The target is a DUF190 domain-containing protein from Mucilaginibacter.

Target sequence: MSFTRTRLRLRKPINGGAISIRNLTNTGYHLKRKKMNDQPIIERSLGKIQIYVKPKEKIQATGLLHSLRSRQLYRELVKYAKDDRLMNASVYQTHHGYSMHGKIETSNVELGNQDLSLCVELIDEKEKLEAFCIKHAELLRGKMIVFKAVEFWEIK

Starting minibinder sequence: GDDALYRRAMDLLERFAAAEDPGRAAALLPRLLDPALELARDLPPDDYRWFKDLFDDIRERAARGDGLSDRFRRMIVRIIRYFLDRFRRSR

The predicted pose of the binder on its target:
């Protein structure tokens, strides 16, 4: 997302939301005396998508130089998520399982398993996750993607 | 001004959401994207280019004529409204 490169132009909220830290960070001296009993959780409604890919899956890392170097899909998904300024991206290894009704696979401690899925997990607002999926649909076509509505918690 | 662009984009978005068939809905997107891109004009160049690419991808997918499903249309509405609201607030 083009917001990934620039933070300075985004936040002039018209309809205040859970983003207003000022309502929750009132740091007056009186508030310090009460903070032991007021430890509020600030909640935001966010989404999470989990994208299952195999370590062996690659994409062409093409640029203006027309390089044919292959790059691992899971690494590129994290890079694209960072470029799109998504809040969080993580990759989790699975140890034992199957995906999309395929064969059961198990991780070998020394050798791994190129057919055992990884889970690329992205967290942000649902609309940004949807835009990510549209923008990168050619890479995501056919992949198992699970969306979950979640609450994001901040502790003061 | 920017208020007029925002109102025009939102009007087109509501008509897109309410269109009776996918062909009518798809035909509204080129008209919708123009005021949306104008609202994004003052963004840094990388952000503007990213939004333009996103809107172009949406337009191309909607124009393919497989039938713009109701679910996909609602997704487009959510995405575009989200960004239009952020463009308005970033000023």
């Amino acid at each position: 997302m083009s917001f990934t490169r620039t933070r300075l132009r985004l936040r002039k909220p018209i309809n205040g939301g859970a983003i207003s830290i000022r309502n929750l960070t009132n740091t007056g001296y009186h508030l310090k005396r009460k903070k032991m009993n007021d430890q509020p959780i600030i909640e935001r409604s966010l989404g999470k998508i989990q994208i299952y890919v195999k370590p062996k899956e690659k994409i062409q890392a093409t640029g203006l130089l027309h390089s044919l170097r292959s790059r691992q899909l899971y690494r590129e998904l994290v890079k694209y998520a960072k470029d799109d300024r998504l809040m969080n991206a993580s990759v989790y290894q699975t140890h034992h399982g199957y995906s999309m009704h395929g064969k059961i696979e198990t991780s070998n401690v020394e050798l791994g398993n190129q057919d055992l899925s990884l889970c690329v997990e992205l967290i942000d607002e649902k609309e940004k996750l949807e835009a990510f999926c549209i923008k990168h649909a050619e890479l995501l076509r056919g992949k198992m993607i699970v969306f979950k509505a979640v609450e994001f918690w901040e502790i003061k | 001004g920017d208020d007029a662009l925002y109102r025009r984009a939102m009007d087109l978005l509501e008509r897109f959401a309410a269109a009776e068939d996918p062909g009518r809905a798809a035909a509204l997107l080129p008209r919708l994207l123009d005021p949306a891109l104008e609202l994004a004009r003052d963004l840094p160049p990388d952000d503007y280019r990213w939004f333009k690419d996103l809107f172009d991808d949406i337009r191309e997918r909607a124009a393919r004529g497989d039938g713009l499903s109701d679910r996909f249309r609602r997704m487009i509405v959510r995405i575009i409204r989200y960004f239009l609201d952020r463009f308005r607030r970033s000023r």

All structures and binding effects described here are computed predictions, not measurements.

The first variant carries D3E in the binder's helix 1 and R81K in helix 4. Neither original residue can be assigned contacts, because the starting design has no reliable placement on the target. The pair is predicted to be neutral. Both mutations conserve charge, the placement stays uncertain, and the starting design is kept.

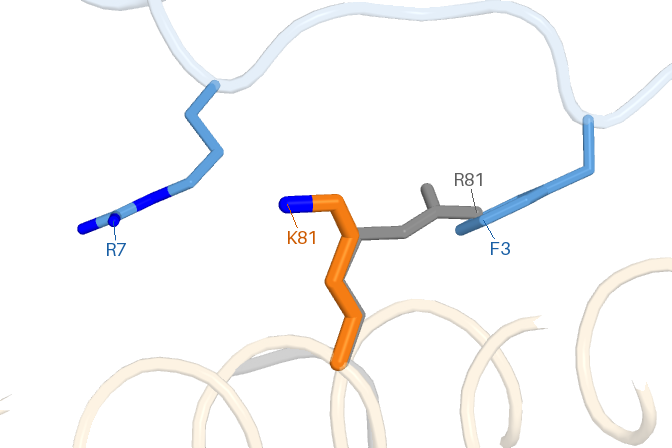
R81K near target Phe3 and Arg7, with the old side chain in gray, the new one in orange and target residues in blue. The close-ups each come from a single predicted structure, whose polar contacts are dashed; a bond that most other predictions lack is treated as absent in the text.

Again from the starting design, with its contacts undefined, D3E is combined with D57S in helix 3 and R88E in helix 4. This variant is expected to help and becomes the best design so far. The binder now has a defined position, with its Ser57 against target Ile134, while its Glu3 and Glu88 make no lasting contact. A small, uncharged serine plausibly suits a hydrophobic neighbor better than aspartate, which is costly to strip of water, but D57S is not tested alone.

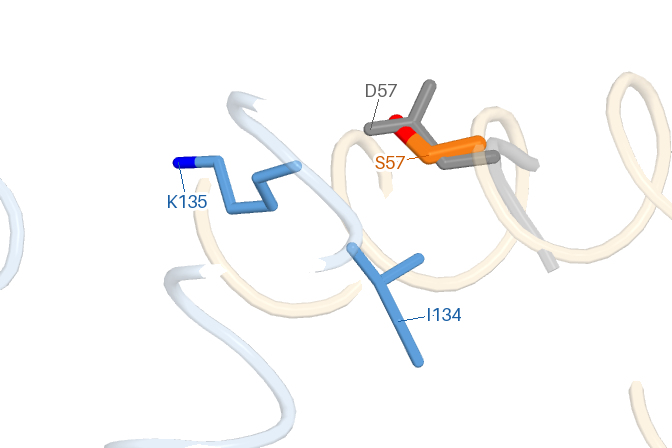
D57S with target Ile134 and Lys135.

Next come W50F and L54V in helix 3. Binder Trp50 rests against target Asp84 and Ala131, and binder Leu54 against target Ala131 and Ile134. The pair is predicted to be strongly beneficial and is carried forward. Phe50 keeps the tryptophan's partners and adds target Lys128, while Val54 retains only Ala131. The binder shifts, so that its Asp53 forms a salt bridge with target Lys135, although its Arg86 nears the like-charged Lys128. Smaller hydrophobic side chains may let the helices fit together better, though neither mutation can take sole credit.

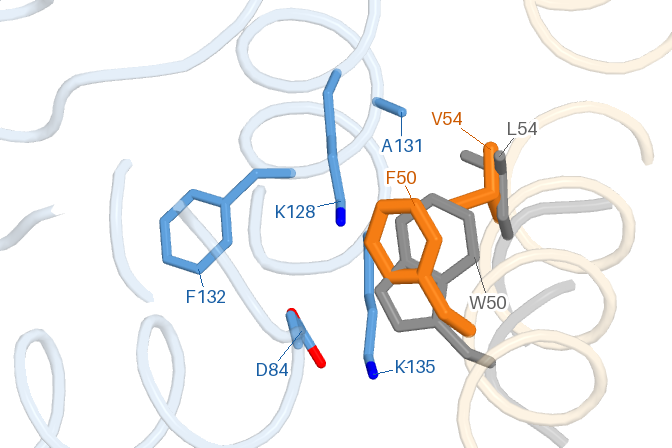
W50F and L54V with target Asp84, Lys128, Ala131, Phe132 and Lys135.

D47E alters a helix 3 aspartate that forms a salt bridge with target Arg85, and F72Y a helix 4 ring that grazes target Ile134. Together they are expected to make little difference, and neither is kept. Tyr72 still just brushes Ile134. Glu47 loses the salt bridge, but binder Arg86 also moves away from target Lys128, so a lost attraction and a relieved repulsion may cancel.

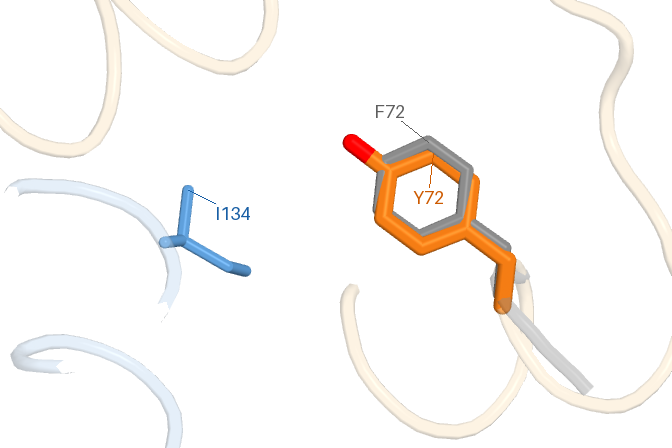
F72Y beside target Ile134.

The next variant pairs Y6H with M75F. Tyr6, in binder helix 1, touches target Arg5, and Met75, in helix 4, lies against target Glu130 and Ile134. The combination is predicted to be deleterious and is dropped. His6 has no stable partner, whereas Phe75 keeps the methionine's. As the binder moves, its Phe50 reaches target Phe132 and its Arg78 leaves target Lys126. Those changes look favorable, so the cost may lie in the lost Arg5 contact or in fitting a rigid ring where a flexible chain was.

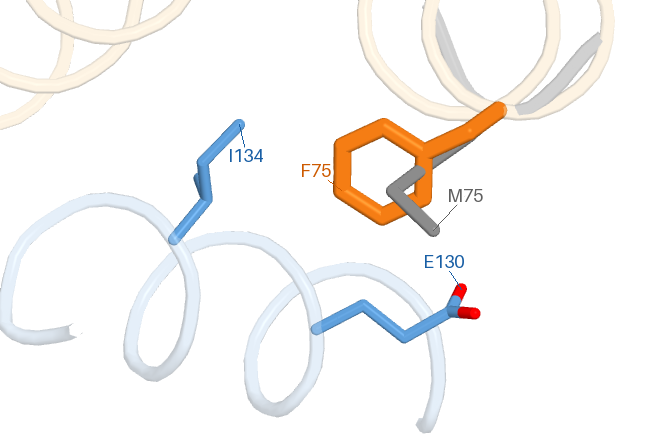
M75F with target Glu130 and Ile134.

L13Y changes a helix 1 residue with no persistent target contact. It comes with Y82F in helix 4, where the tyrosine hydrogen-bonds to target Glu125 and lies along Glu125, Glu127 and Lys128. This variant is expected to hurt badly and is set aside. The binder can no longer be placed reliably. Removing the hydroxyl could matter, or a bulky Tyr13 could disturb the binder's own fold, and this variant cannot distinguish the two.

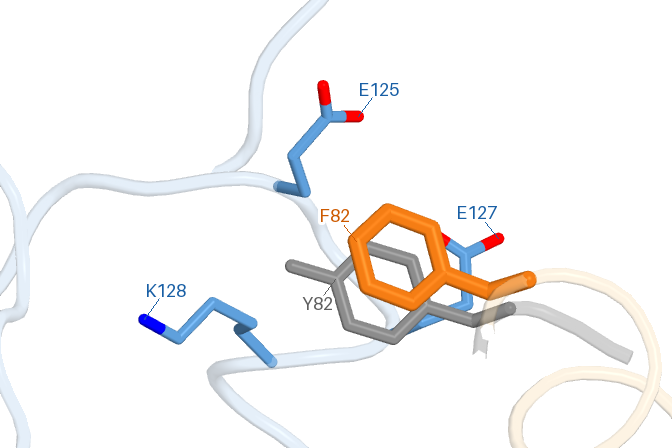
Y82F with target Glu125, Glu127 and Lys128.

F50V and E88N follow. Binder Phe50 sits against target Asp84, Lys128 and Ala131, while binder Glu88 has no regular partner. The predicted effect is strongly deleterious, so the best design so far stands. Asn88 stays unengaged, and Val50 touches target Asp84 and Arg85 but not Lys128 or Ala131. The shifted binder gains contacts, including a salt bridge from its Arg86 to target Glu125, but its Tyr82 loses the hydrogen bond to that glutamate. Valine is probably too short to fill the ring's place.

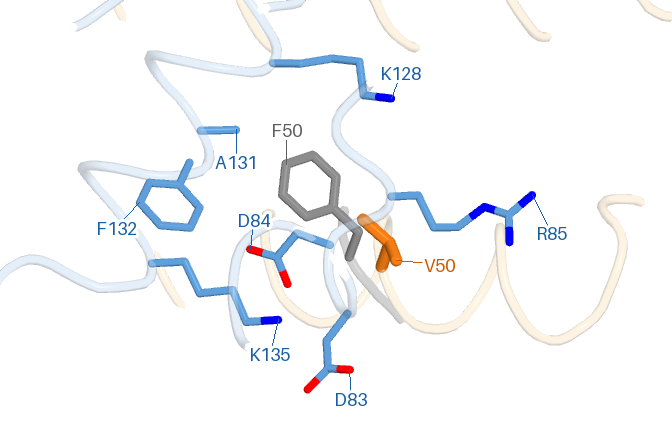
F50V with target Asp84, Arg85, Lys128, Ala131 and nearby residues.

F50N replaces the same ring, together with R91M at the binder's C terminus, which has no steady hold on the target. These mutations are also expected to hurt greatly and are discarded. Met91 finds no partner, and Asn50 trades the ring's packing for a hydrogen bond to target Lys135. Binder Val54 now reaches Lys135 too, and binder Arg86 again pairs with target Glu125. New polar contacts apparently cannot replace a well-fitted hydrophobic group.

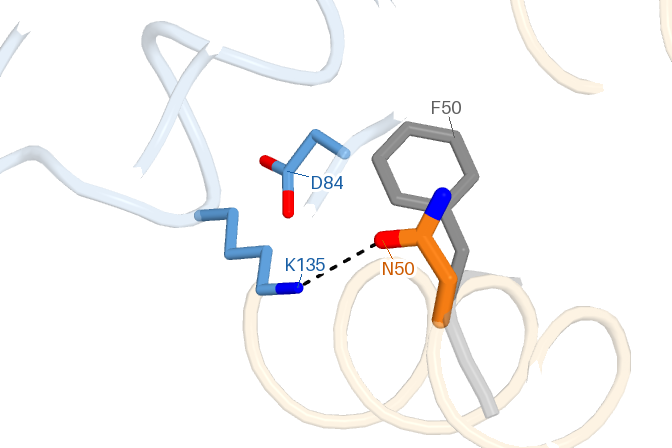
F50N with target Asp84 and Lys135.

D46H changes a helix 3 residue that lies against target Arg85, and R91Q changes the binder's unengaged last residue. This variant is predicted to be beneficial and becomes the best design so far. His46 touches target Asp84 as well as Arg85, Gln91 remains free, and in the adjusted pose binder Phe50 also reaches target Lys135. Histidine offers a broader surface and removes a negative charge near Asp84, which may explain the gain, although R91Q could contribute.

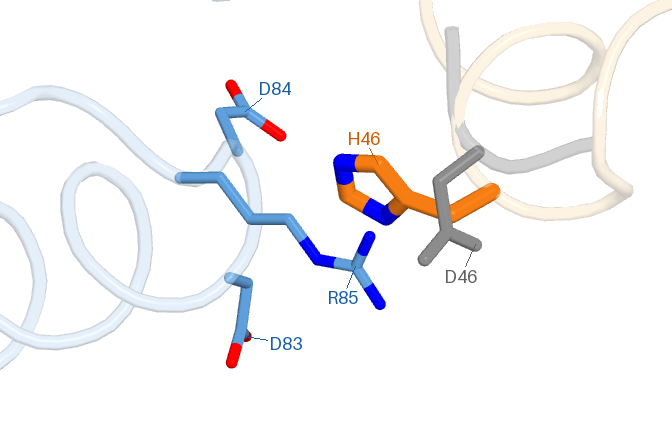
D46H with target Asp83, Asp84 and Arg85.

E14R in helix 1 and R81K in helix 4 replace binder residues that do not consistently meet the target. The prediction is neutral, and neither is retained. Although the pose shifts, the new side chains also lack partners, which may be why even a charge reversal is tolerated.

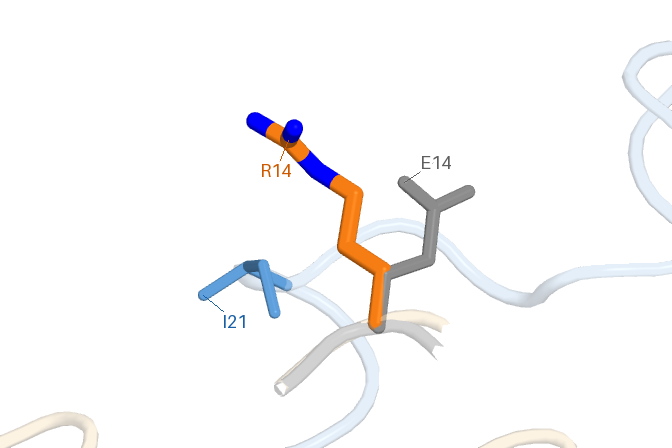
E14R with target Ile21.

F50M, R78L and Y82F are made together. Binder Phe50 contacts target Asp84, Lys128, Ala131 and Lys135. In helix 4, Arg78 forms a salt bridge with target Glu130 while lying near target Lys126, and Tyr82 retains its packing and its hydrogen bond to target Glu125. The set is predicted to be severely deleterious and is not kept. No dependable placement remains, so contacts cannot assign the blame. Altering interface residues on both helices at once may remove too much support.

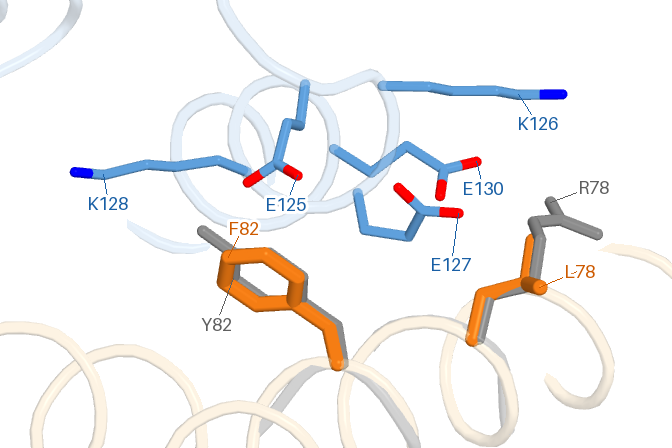
Y82F and R78L with target Glu125, Lys126, Glu127, Lys128 and Glu130.

Another variant combines the reversions E3D and F50W with R61A in helix 3. Binder Glu3 has no lasting contact, Phe50 has the partners just described, and Arg61 skims target Ala137. These mutations are expected to hurt and are left behind. Neither Asp3 nor Ala61 engages the target, Trp50 touches only target Lys128, and binder His46 loses target Asp84. Tryptophan may be too large to sit well here, consistent with the earlier gain from the variant containing W50F.

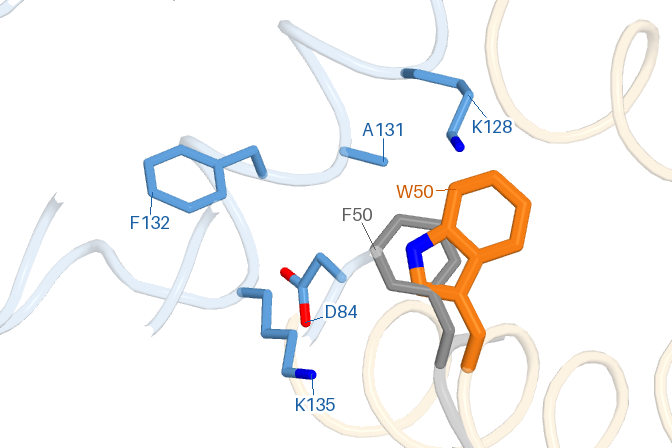
F50W with target Asp84, Lys128, Ala131, Phe132 and Lys135.

M10V and A17I both lie in binder helix 1, at positions without stable target contacts. The pair is predicted to be deleterious, leaving the best design so far unchanged. The new residues gain no partners, but the binder shifts, and its Phe72 takes over from its Met75 against target Ile134. Direct contacts do not explain the loss well. Valine and isoleucine are β-branched and less suited to helices, so they may disturb the fold behind the interface.

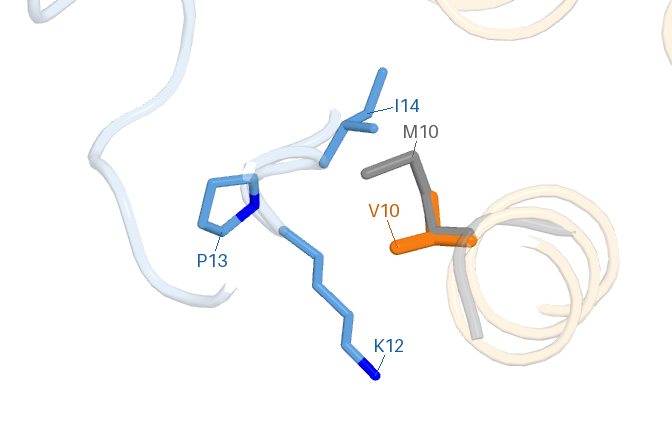
M10V with target Lys12, Pro13 and Ile14.

Y82F now appears with E14D. Binder Glu14 has no steady partner, and binder Tyr82 lies along target Glu125, Glu127 and Lys128, hydrogen-bonding to Glu125. The variant is predicted to be neutral and is not adopted. Phe82 keeps the packing without the hydrogen bond. The hydroxyl therefore seems dispensable, and the earlier large losses involving Y82F probably arose from the accompanying mutations or from the combinations.

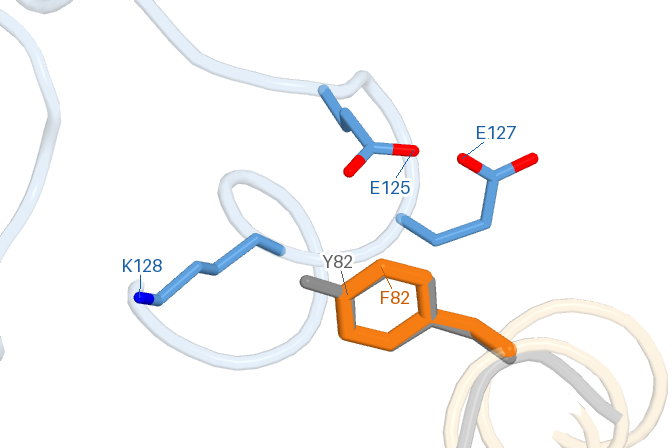
Y82F beside target Glu125, Glu127 and Lys128.

E14R is combined with K52N and E60R in helix 3, all at binder positions lacking persistent target contacts. The set is expected neither to help nor to hurt and is not carried forward. The new side chains remain unengaged. As the pose shifts, binder Ser57 gains a hydrogen bond to the backbone of target Ile134 while binder Ile58 loses contact with that residue, perhaps an even exchange.

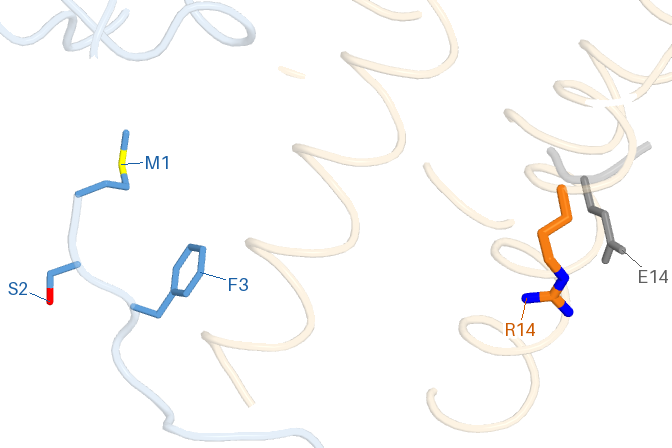
E14R with target Met1, Ser2 and Phe3.

The best design overall carries D3E, D46H, W50F, L54V, D57S, R88E and R91Q. Together these are predicted to be strongly beneficial relative to the start, and the interface is modelled with confidence.

Final sequence: GDEALYRRAMDLLERFAAAEDPGRAAALLPRLLDPALELARDLPPHDYRFFKDVFDSIRERAARGDGLSDRFRRMIVRIIRYFLDRFERSQ

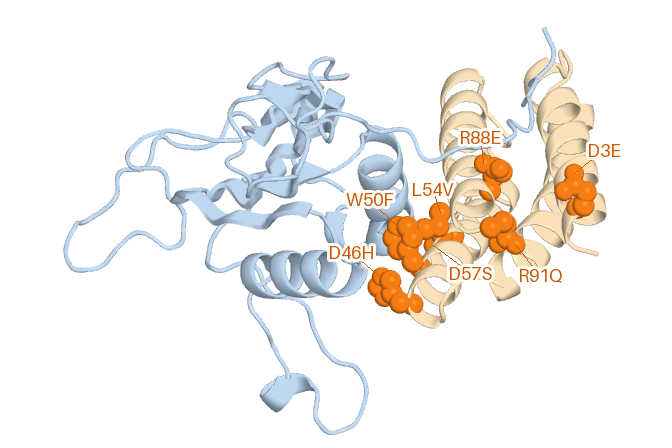
The final complex, with the target in pale blue, the binder in pale orange and side chains that differ from the start as orange spheres.

For this target, the predictions favor a binder that lays helices 3 and 4 against the target helix bearing Ala131 and Ile134. Binder position 50 appears especially selective. Phenylalanine fares best, spanning target Asp84, Lys128, Ala131 and Lys135, while variants with tryptophan, valine, asparagine or methionine fare worse, though each also differs elsewhere. Nearby, the favored binder side chains are small or aliphatic: Val54 against target Ala131, Ser57 and Ile58 against target Ile134, and Met75 and Ile79 around target Glu130.

At the edges, the predictions favor binder His46 beside target Asp84 and Arg85, and an aromatic ring at binder position 82, with or without a hydroxyl. The best design also has salt bridges from its Asp53 to target Lys135 and from its Arg78 to target Glu130, neither tested alone. Its Arg64, Arg78 and Arg86 remain near positive target residues, so some like-charge proximity seems tolerated. The predictions argue against trading the ring at position 50 for polar contacts, and against assuming that helix 1 can be changed freely wherever it does not touch the target.